The starting design is a 124-residue nanobody against a DUF306 domain-containing protein from Echinimonadaceae.

Target sequence: MRLKLFVLASMWFVWGCASTSQDITAESGKVPSVEQLVHHHYNLEMVDGVKLSDMLGQPLEAGKRPDIEFQEGLRLAGIAGCNRFMGQGTLERGALSMAPGPSTRMACIGELAKVEQLVFTVLNEGALIRIKDQQLILLHQDHTLVYQLADYVY

Starting nanobody: QVQLVESGGGLVQAGDSLTLSCAASGRTFSDLTMGWFRQHPGKEREFVASIRWSNGKTYYADSVKGRFTISRDDVKNMVYLQMNSLKPEDTAVYYCAALRSNVLIKYPEFYDYWGQGTQVTVSS

Backbone model:
Amino acid sequence: MRLKLFVLASMWFVWGCASTSQDITAESGKVPSVEQLVHHHYNLEMVDGVKLSDMLGQPLEAGKRPDIEFQEGLRLAGIAGCNRFMGQGTLERGALSMAPGPSTRMACIGELAKVEQLVFTVLNEGALIRIKDQQLILLHQDHTLVYQLADYVY
Amino acid sequence: QVQLVESGGGLVQAGDSLTLSCAASGRTFSDLTMGWFRQHPGKEREFVASIRWSNGKTYYADSVKGRFTISRDDVKNMVYLQMNSLKPEDTAVYYCAALRSNVLIKYPEFYDYWGQGTQVTVSS
Repeated sequence: MRLKLFVLASMWFVWGCASTSQDITAESGKVPSVEQLVHHHYNLEMVDGVKLSDMLGQPLEAGKRPDIEFQEGLRLAGIAGCNRFMGQGTLERGALSMAPGPSTRMACIGELAKVEQLVFTVLNEGALIRIKDQQLILLHQDHTLVYQLADYVY
Repeated sequence: QVQLVESGGGLVQAGDSLTLSCAASGRTFSDLTMGWFRQHPGKEREFVASIRWSNGKTYYADSVKGRFTISRDDVKNMVYLQMNSLKPEDTAVYYCAALRSNVLIKYPEFYDYWGQGTQVTVSS
């Protein structure tokens, strides 16, 4: 006669949230005003759910990181991938677009060339723009660009 | 407000063509993006196609490129989905949707207005 005393400590399966899903909705992010954007600077952190550093296999130097600065009158400036750009921004109905403008023309290859092409496409064709915490999120077609606030205000 | 009513669904054979229509009513549509989504049984809604009302620019899911065509008629306030070379895998409820922005976007959670859906069934 085997009496097994079973003290069942319930093994609660702790469901860790390891999902990389980028579920961005109007409730999860806010549409910024022009006043909230101007005089702020954002560094590109993620492209389509993948960290930029992981895409490149190495970190970029601070002065070479793709970024967007929002200037007075909603003029945009930054590094698209390899090349610097400038252009006149427009913000309408929660969408940001940029009229084509001057850019540098250095050779751009590999993953940064793909990032540069995507950044120009997203800005020139227009993107839904949302701010969540200190992140600026641009959405266009099936692409998501996530920028991190990196203000160096002057 | 924008109201959307889909029509033109039905039962067809594999390889057939079918045109879905979406009647849009309400406000001026010049600042809208229109989209078609579909939902397979037990699945989330998936993107099919979108069109920017102002200039007719389109964006398609890879699974329908070359087979499906989205278009719009400014006079009738209609959006169409021409579906050619239909496959059993295209069987779904098809939804028309509208976004109050000119951005071509695949994410259903950003669309503001939805129709009731129309069933498309493709038999082998």

All structures and binding effects described here are inferred by computation, not observed. Numbering runs sequentially along each chain and follows no antibody scheme.

CDR3 supplies most of the interface. Its V103, I105, Y107 and F110 cover target strands around L128 and L139, while the backbones of its L104 and K106 hydrogen-bond to that of target Q141. In CDR2, Y59 rests against target Q141 and D142, and K57 forms a salt bridge with target E125. CDR1 adds a salt bridge from D31 to target R93. Each round mutates the reference, meaning the best nanobody so far.

## Round 1

Is the I105T/Y107E/F110Y variant predicted to be a stronger binder? No, far weaker.

In the reference, all three residues lie against target L139, and binder Y107 also hydrogen-bonds to target T144. The variant has no reliable placement. Bringing a polar threonine and a charged glutamate to a hydrophobic patch may be costly, though the mutations are not separated here.

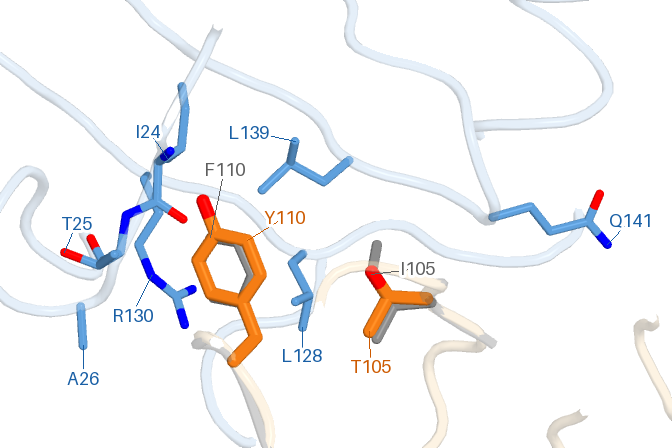
F110Y and I105T, overlaid on the reference pose near target L128, R130 and L139, with old side chains gray, new ones orange and target residues blue. Dashes in these pictures mark polar contacts in a single prediction; the description keeps to bonds found in a majority of the models.

## Round 2

Is Y59K/E109M expected to bind better, worse or equally well? Much worse.

Binder E109 sits near target D23, so methionine could relieve a repulsion. However, lysine removes the Y59 ring that meets target Q141 and the hydroxyl available to target D142. No convincing complex emerges, suggesting that any relief is outweighed.

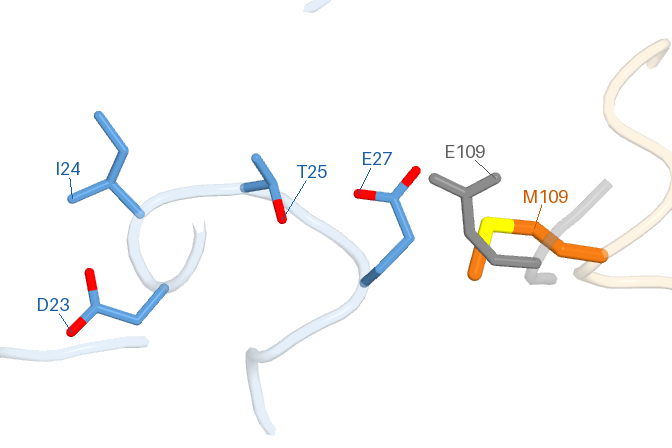
E109M beside target D23, T25 and E27.

## Round 3

What is the predicted effect of R100P on binding? Strongly negative.

Binder R100 only grazes target R93, yet the variant finds no dependable pose. So small a contact hardly explains the loss. Proline restricts the backbone and may distort CDR3.

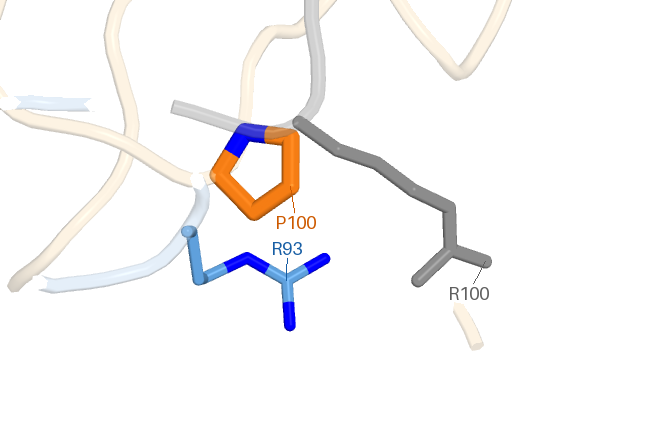
R100P beside target R93.

## Round 4

Does K57E/V103L/L104R outperform the reference in modelled binding? No, it underperforms badly.

Glutamate replaces the lysine paired with target E125, plausibly turning attraction into repulsion. Leucine adds bulk where binder V103 fits against target G126, A127 and L128, and arginine adds charge where binder L104 bonds through its backbone. The variant's placement is uncertain, and no single mutation can be blamed.

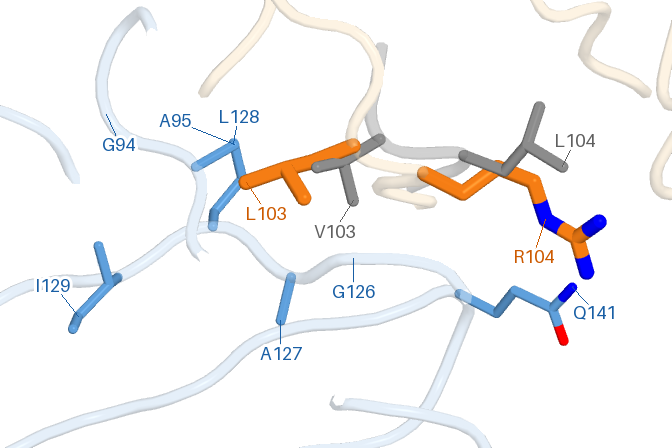
V103L and L104R, overlaid on the reference pose near target G126, A127, L128 and Q141.

## Round 5

Is S101Y/I105M predicted to be deleterious to binding? Yes, severely.

Binder S101 lightly touches target R93, A95 and L128, while binder I105 nestles against target L128, L139 and H140. The variant does not dock convincingly. Tyrosine may crowd the first site, or flexible methionine may fit the second poorly.

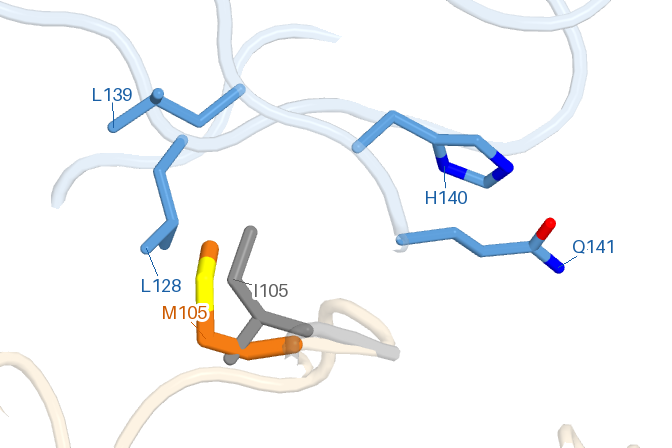
I105M, overlaid on the reference pose near target L128, L139 and H140.

## Round 6

Is the S101W variant expected to be a stronger binder? No, it is much weaker.

This time the serine near target R93, A95 and L128 changes alone, and again no trustworthy pose results. Together with round 5, this suggests too little room for an aromatic ring.

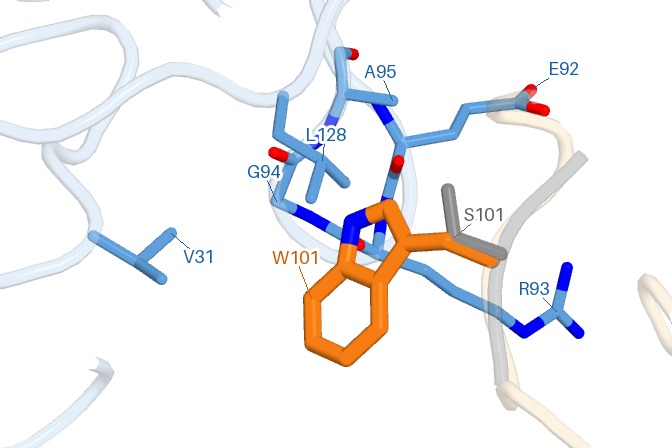
S101W, overlaid on the reference pose near target R93, A95 and L128.

## Round 7

Does K57Y give a better, worse or equivalent binder in the model? A far worse one.

Neutral tyrosine cannot keep the salt bridge to target E125, and the variant has no settled position. The lost charge may matter, or the rigid ring may fit badly.

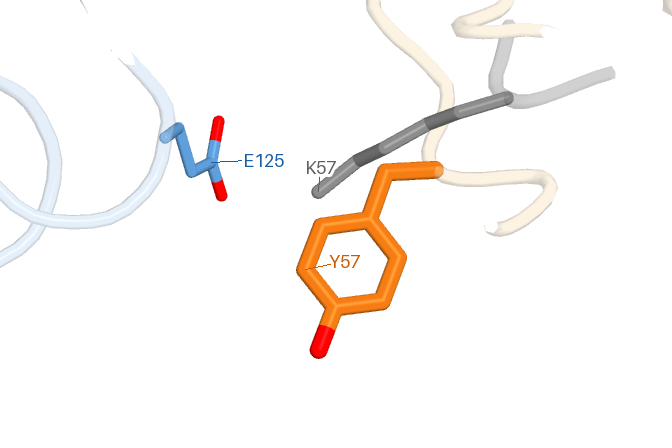
K57Y beside target E125.

## Round 8

What is the computed effect of F110Y on binding? Positive.

The ring keeps its contacts with target L128, R130 and L139, and trades target T25 for S28. The added hydroxyl may suit the polar rim of this patch. Elsewhere, binder D31 and K57 lose their salt bridges and V103 leaves target G126, so the contacts explain the gain only partly.

This variant becomes the reference. The result also points to I105T, Y107E or both as the likely trouble in round 1.

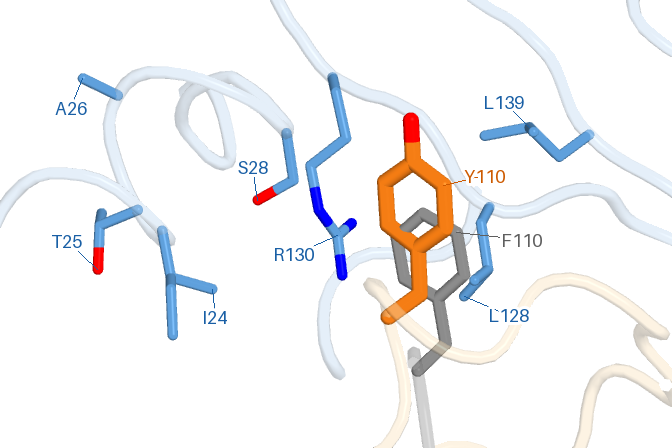
F110Y among target T25, S28, L128, R130 and L139.

## Round 9

Is Y59R predicted to outperform the reference at binding? No, it falls far short.

Binder Y59 leans on target Q141, and with arginine there the complex cannot be placed reliably. As with lysine in round 2, a flexible cation seems a poor substitute for the ring, even with target D142 nearby.

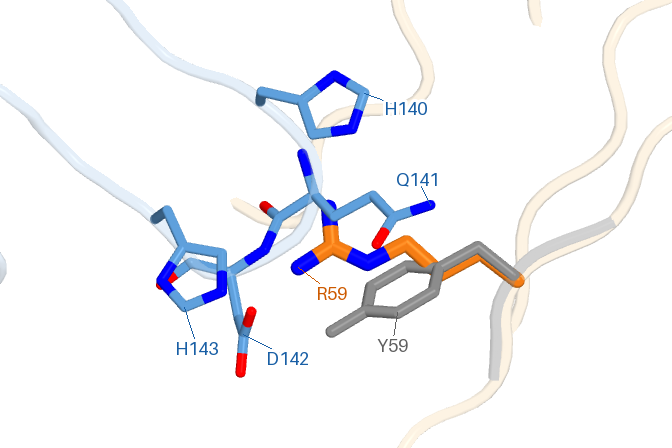
Y59R, overlaid on the reference pose near target Q141 and D142.

## Round 10

Is S101Y/Y110I deleterious to modelled binding? Yes, highly deleterious.

Isoleucine removes the ring spanning target S28, L128, R130 and L139, while tyrosine again puts bulk near target R93 and A95. No clear pose remains. Since crowding at binder position 101 could suffice, the cost of Y110I itself is unknown.

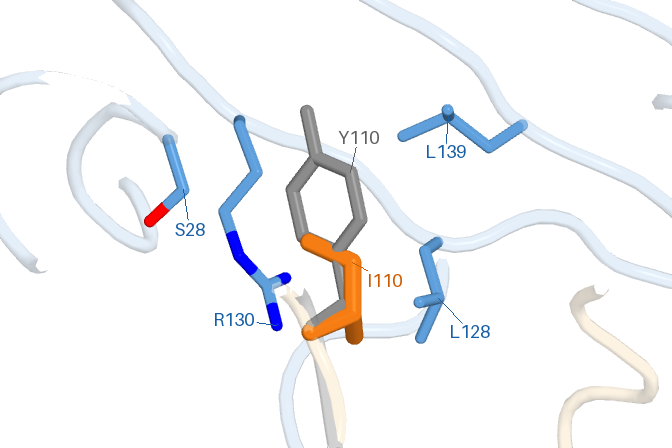
Y110I, overlaid on the reference pose near target S28, L128, R130 and L139.

## Round 11

Is R100D/I105L a stronger binder by prediction? Yes, stronger.

Binder D100 forms a salt bridge with target R93, where arginine had brought a like charge. Binder L105 stays on target L139 and exchanges L128 for H140, and the bridge from binder K57 to target E125 returns. The charge reversal is an appealing explanation, but neither mutation is tested alone. Both join F110Y in the reference.

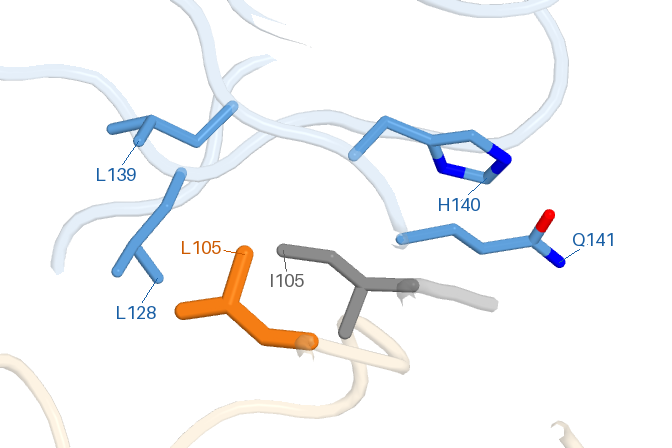
I105L among target L128, L139, H140 and Q141.

## Round 12

Is L32Y/N55D/L104N computed to bind better, worse or about the same? Better.

Little changes at the mutated sites. Binder residue 32 still just brushes target R93, residue 55 still has no lasting contact, and N104 keeps the backbone hydrogen bond to target Q141.

The new contact is a hydrogen bond from binder S101 to the backbone of target R93. The loops may settle differently, though the contacts do not reveal which mutation is responsible. All three are carried forward.

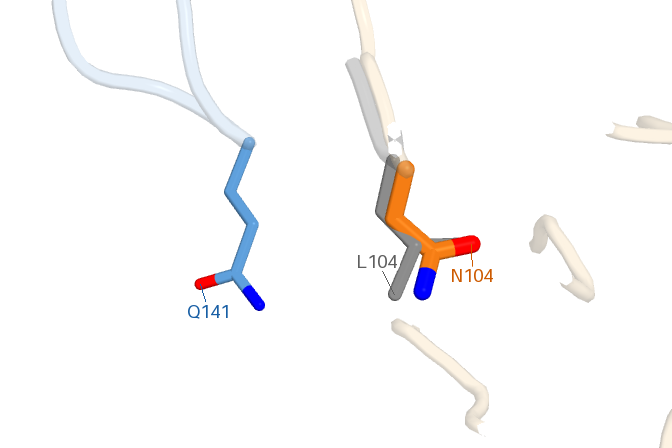
L104N beside target Q141.

## Round 13

What effect is D100Q expected to have on binding? A sharply negative one.

Glutamine is polar but longer and uncharged, so it cannot preserve the salt bridge to target R93, and the variant lacks a credible pose. This single change supports the inference that aspartate contributes to the gain in round 11.

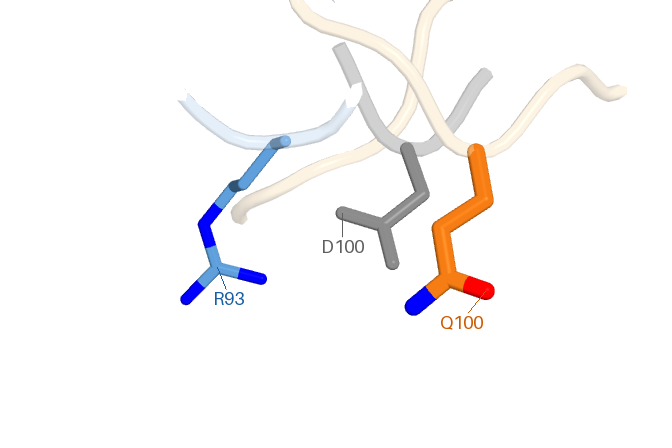
D100Q beside target R93.

## Round 14

Does D100Y/N104R/Y107W outperform the reference in predicted binding? No, it underperforms by a wide margin.

Binder Y100 lies against target R93 without a salt bridge, and binder S101 loses its hydrogen bond. Binder W107 contacts target L139, Q141, D142 and H143, but gives up tyrosine's hydrogen bonds to target T144 and the D142 backbone.

There are gains too: binder R104 keeps its backbone bond and pairs with target E125, binder Y59 bonds to the backbone of target D142, and binder L105 reaches target L128. Apparently these do not repay the lost polar interactions.

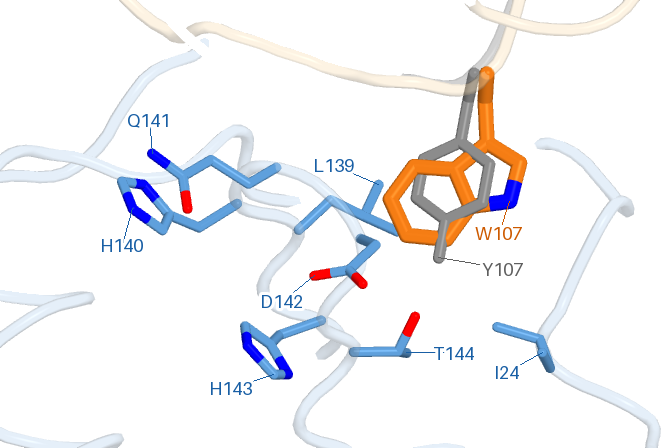
Y107W near target L139, D142, H143 and T144, with the reference overlaid on the new pose.

## Round 15

Is K57R/Y110G expected to be deleterious to binding? Yes, very much so.

Arginine retains the charge facing target E125, but glycine strips away the side chain covering target S28, L128, R130 and L139 and may loosen CDR3. The variant cannot be positioned with confidence. The missing ring is the likelier cause, although it is not isolated.

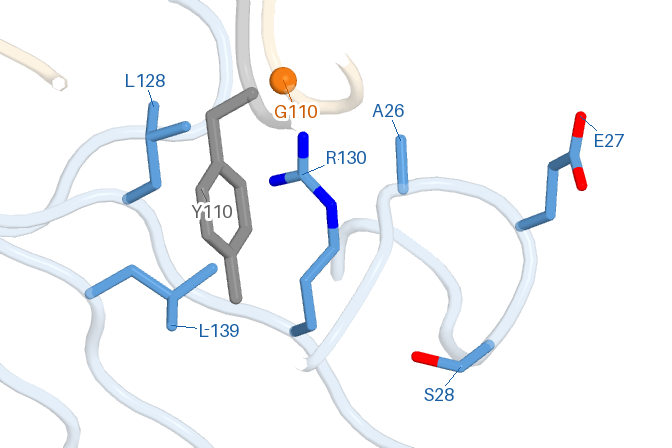
Y110G among target S28, L128, R130 and L139.

## Round 16

Is the R52S/K57R/Y110F variant modelled as a stronger binder? No, a far weaker one.

Binder S52 loses arginine's slight touch on target E125, while binder R57 keeps the salt bridge and adds packing and a hydrogen bond to that residue's backbone. Binder F110 holds target L128 and L139 but moves from S28 and R130 to A26 and E27. Binder V103, L105 and E109 also gain packing.

The contacts do not readily explain so large a drop. Undoing round 8 may contribute, but either CDR2 mutation could too. The reference stands.

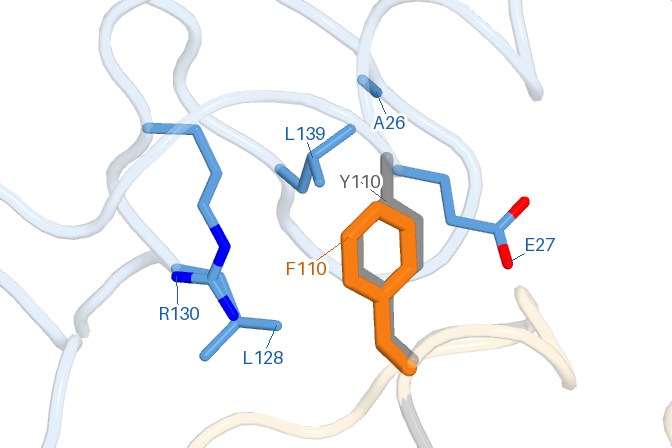
Y110F near target A26, E27, L128, R130 and L139, with the reference overlaid on the new pose.

## What the predictions favor

The best design is the round 12 variant, L32Y/N55D/R100D/L104N/I105L/F110Y. It has a confidently modelled interface and is predicted to bind far better than the start.

Final nanobody: QVQLVESGGGLVQAGDSLTLSCAASGRTFSDYTMGWFRQHPGKEREFVASIRWSDGKTYYADSVKGRFTISRDDVKNMVYLQMNSLKPEDTAVYYCAALDSNVNLKYPEYYDYWGQGTQVTVSS

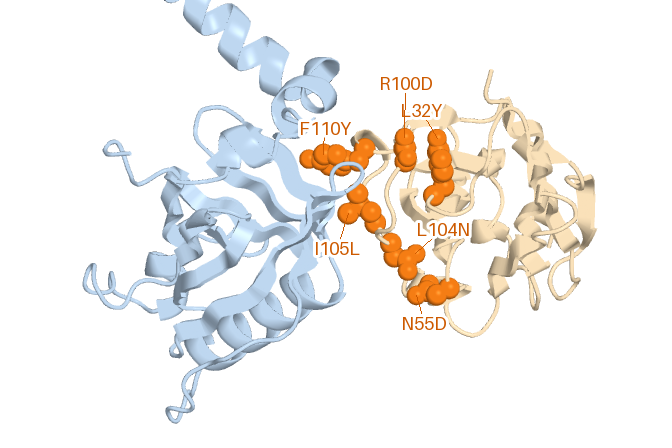
The final complex, with the target pale blue, the binder pale orange and side chains that differ from the start as orange spheres.

The predictions favor hydrophobic cover over target L128 and L139, supplied by binder V103, L105, Y107 and Y110. Tyrosine appears to suit the edges, where its ring can pack while its hydroxyl meets polar neighbors. Binder residues 104 and 106 hold target Q141 through backbone hydrogen bonds, and position 104 accepts a polar asparagine.

Around this core, the favored binder has aspartate at 100 for target R93, lysine at 57 for target E125, tyrosine at 59 for target Q141 and D142, and a small serine at 101.

Single mutations argue against proline or glutamine at binder position 100, tryptophan at 101, tyrosine at 57 and arginine at 59. Combined mutations suggest, less firmly, avoiding a polar residue at 105, replacement of Y107 and loss of the ring at 110. Extra contacts are no guarantee of better predicted binding when they come at the expense of well-matched charges and hydrogen bonds.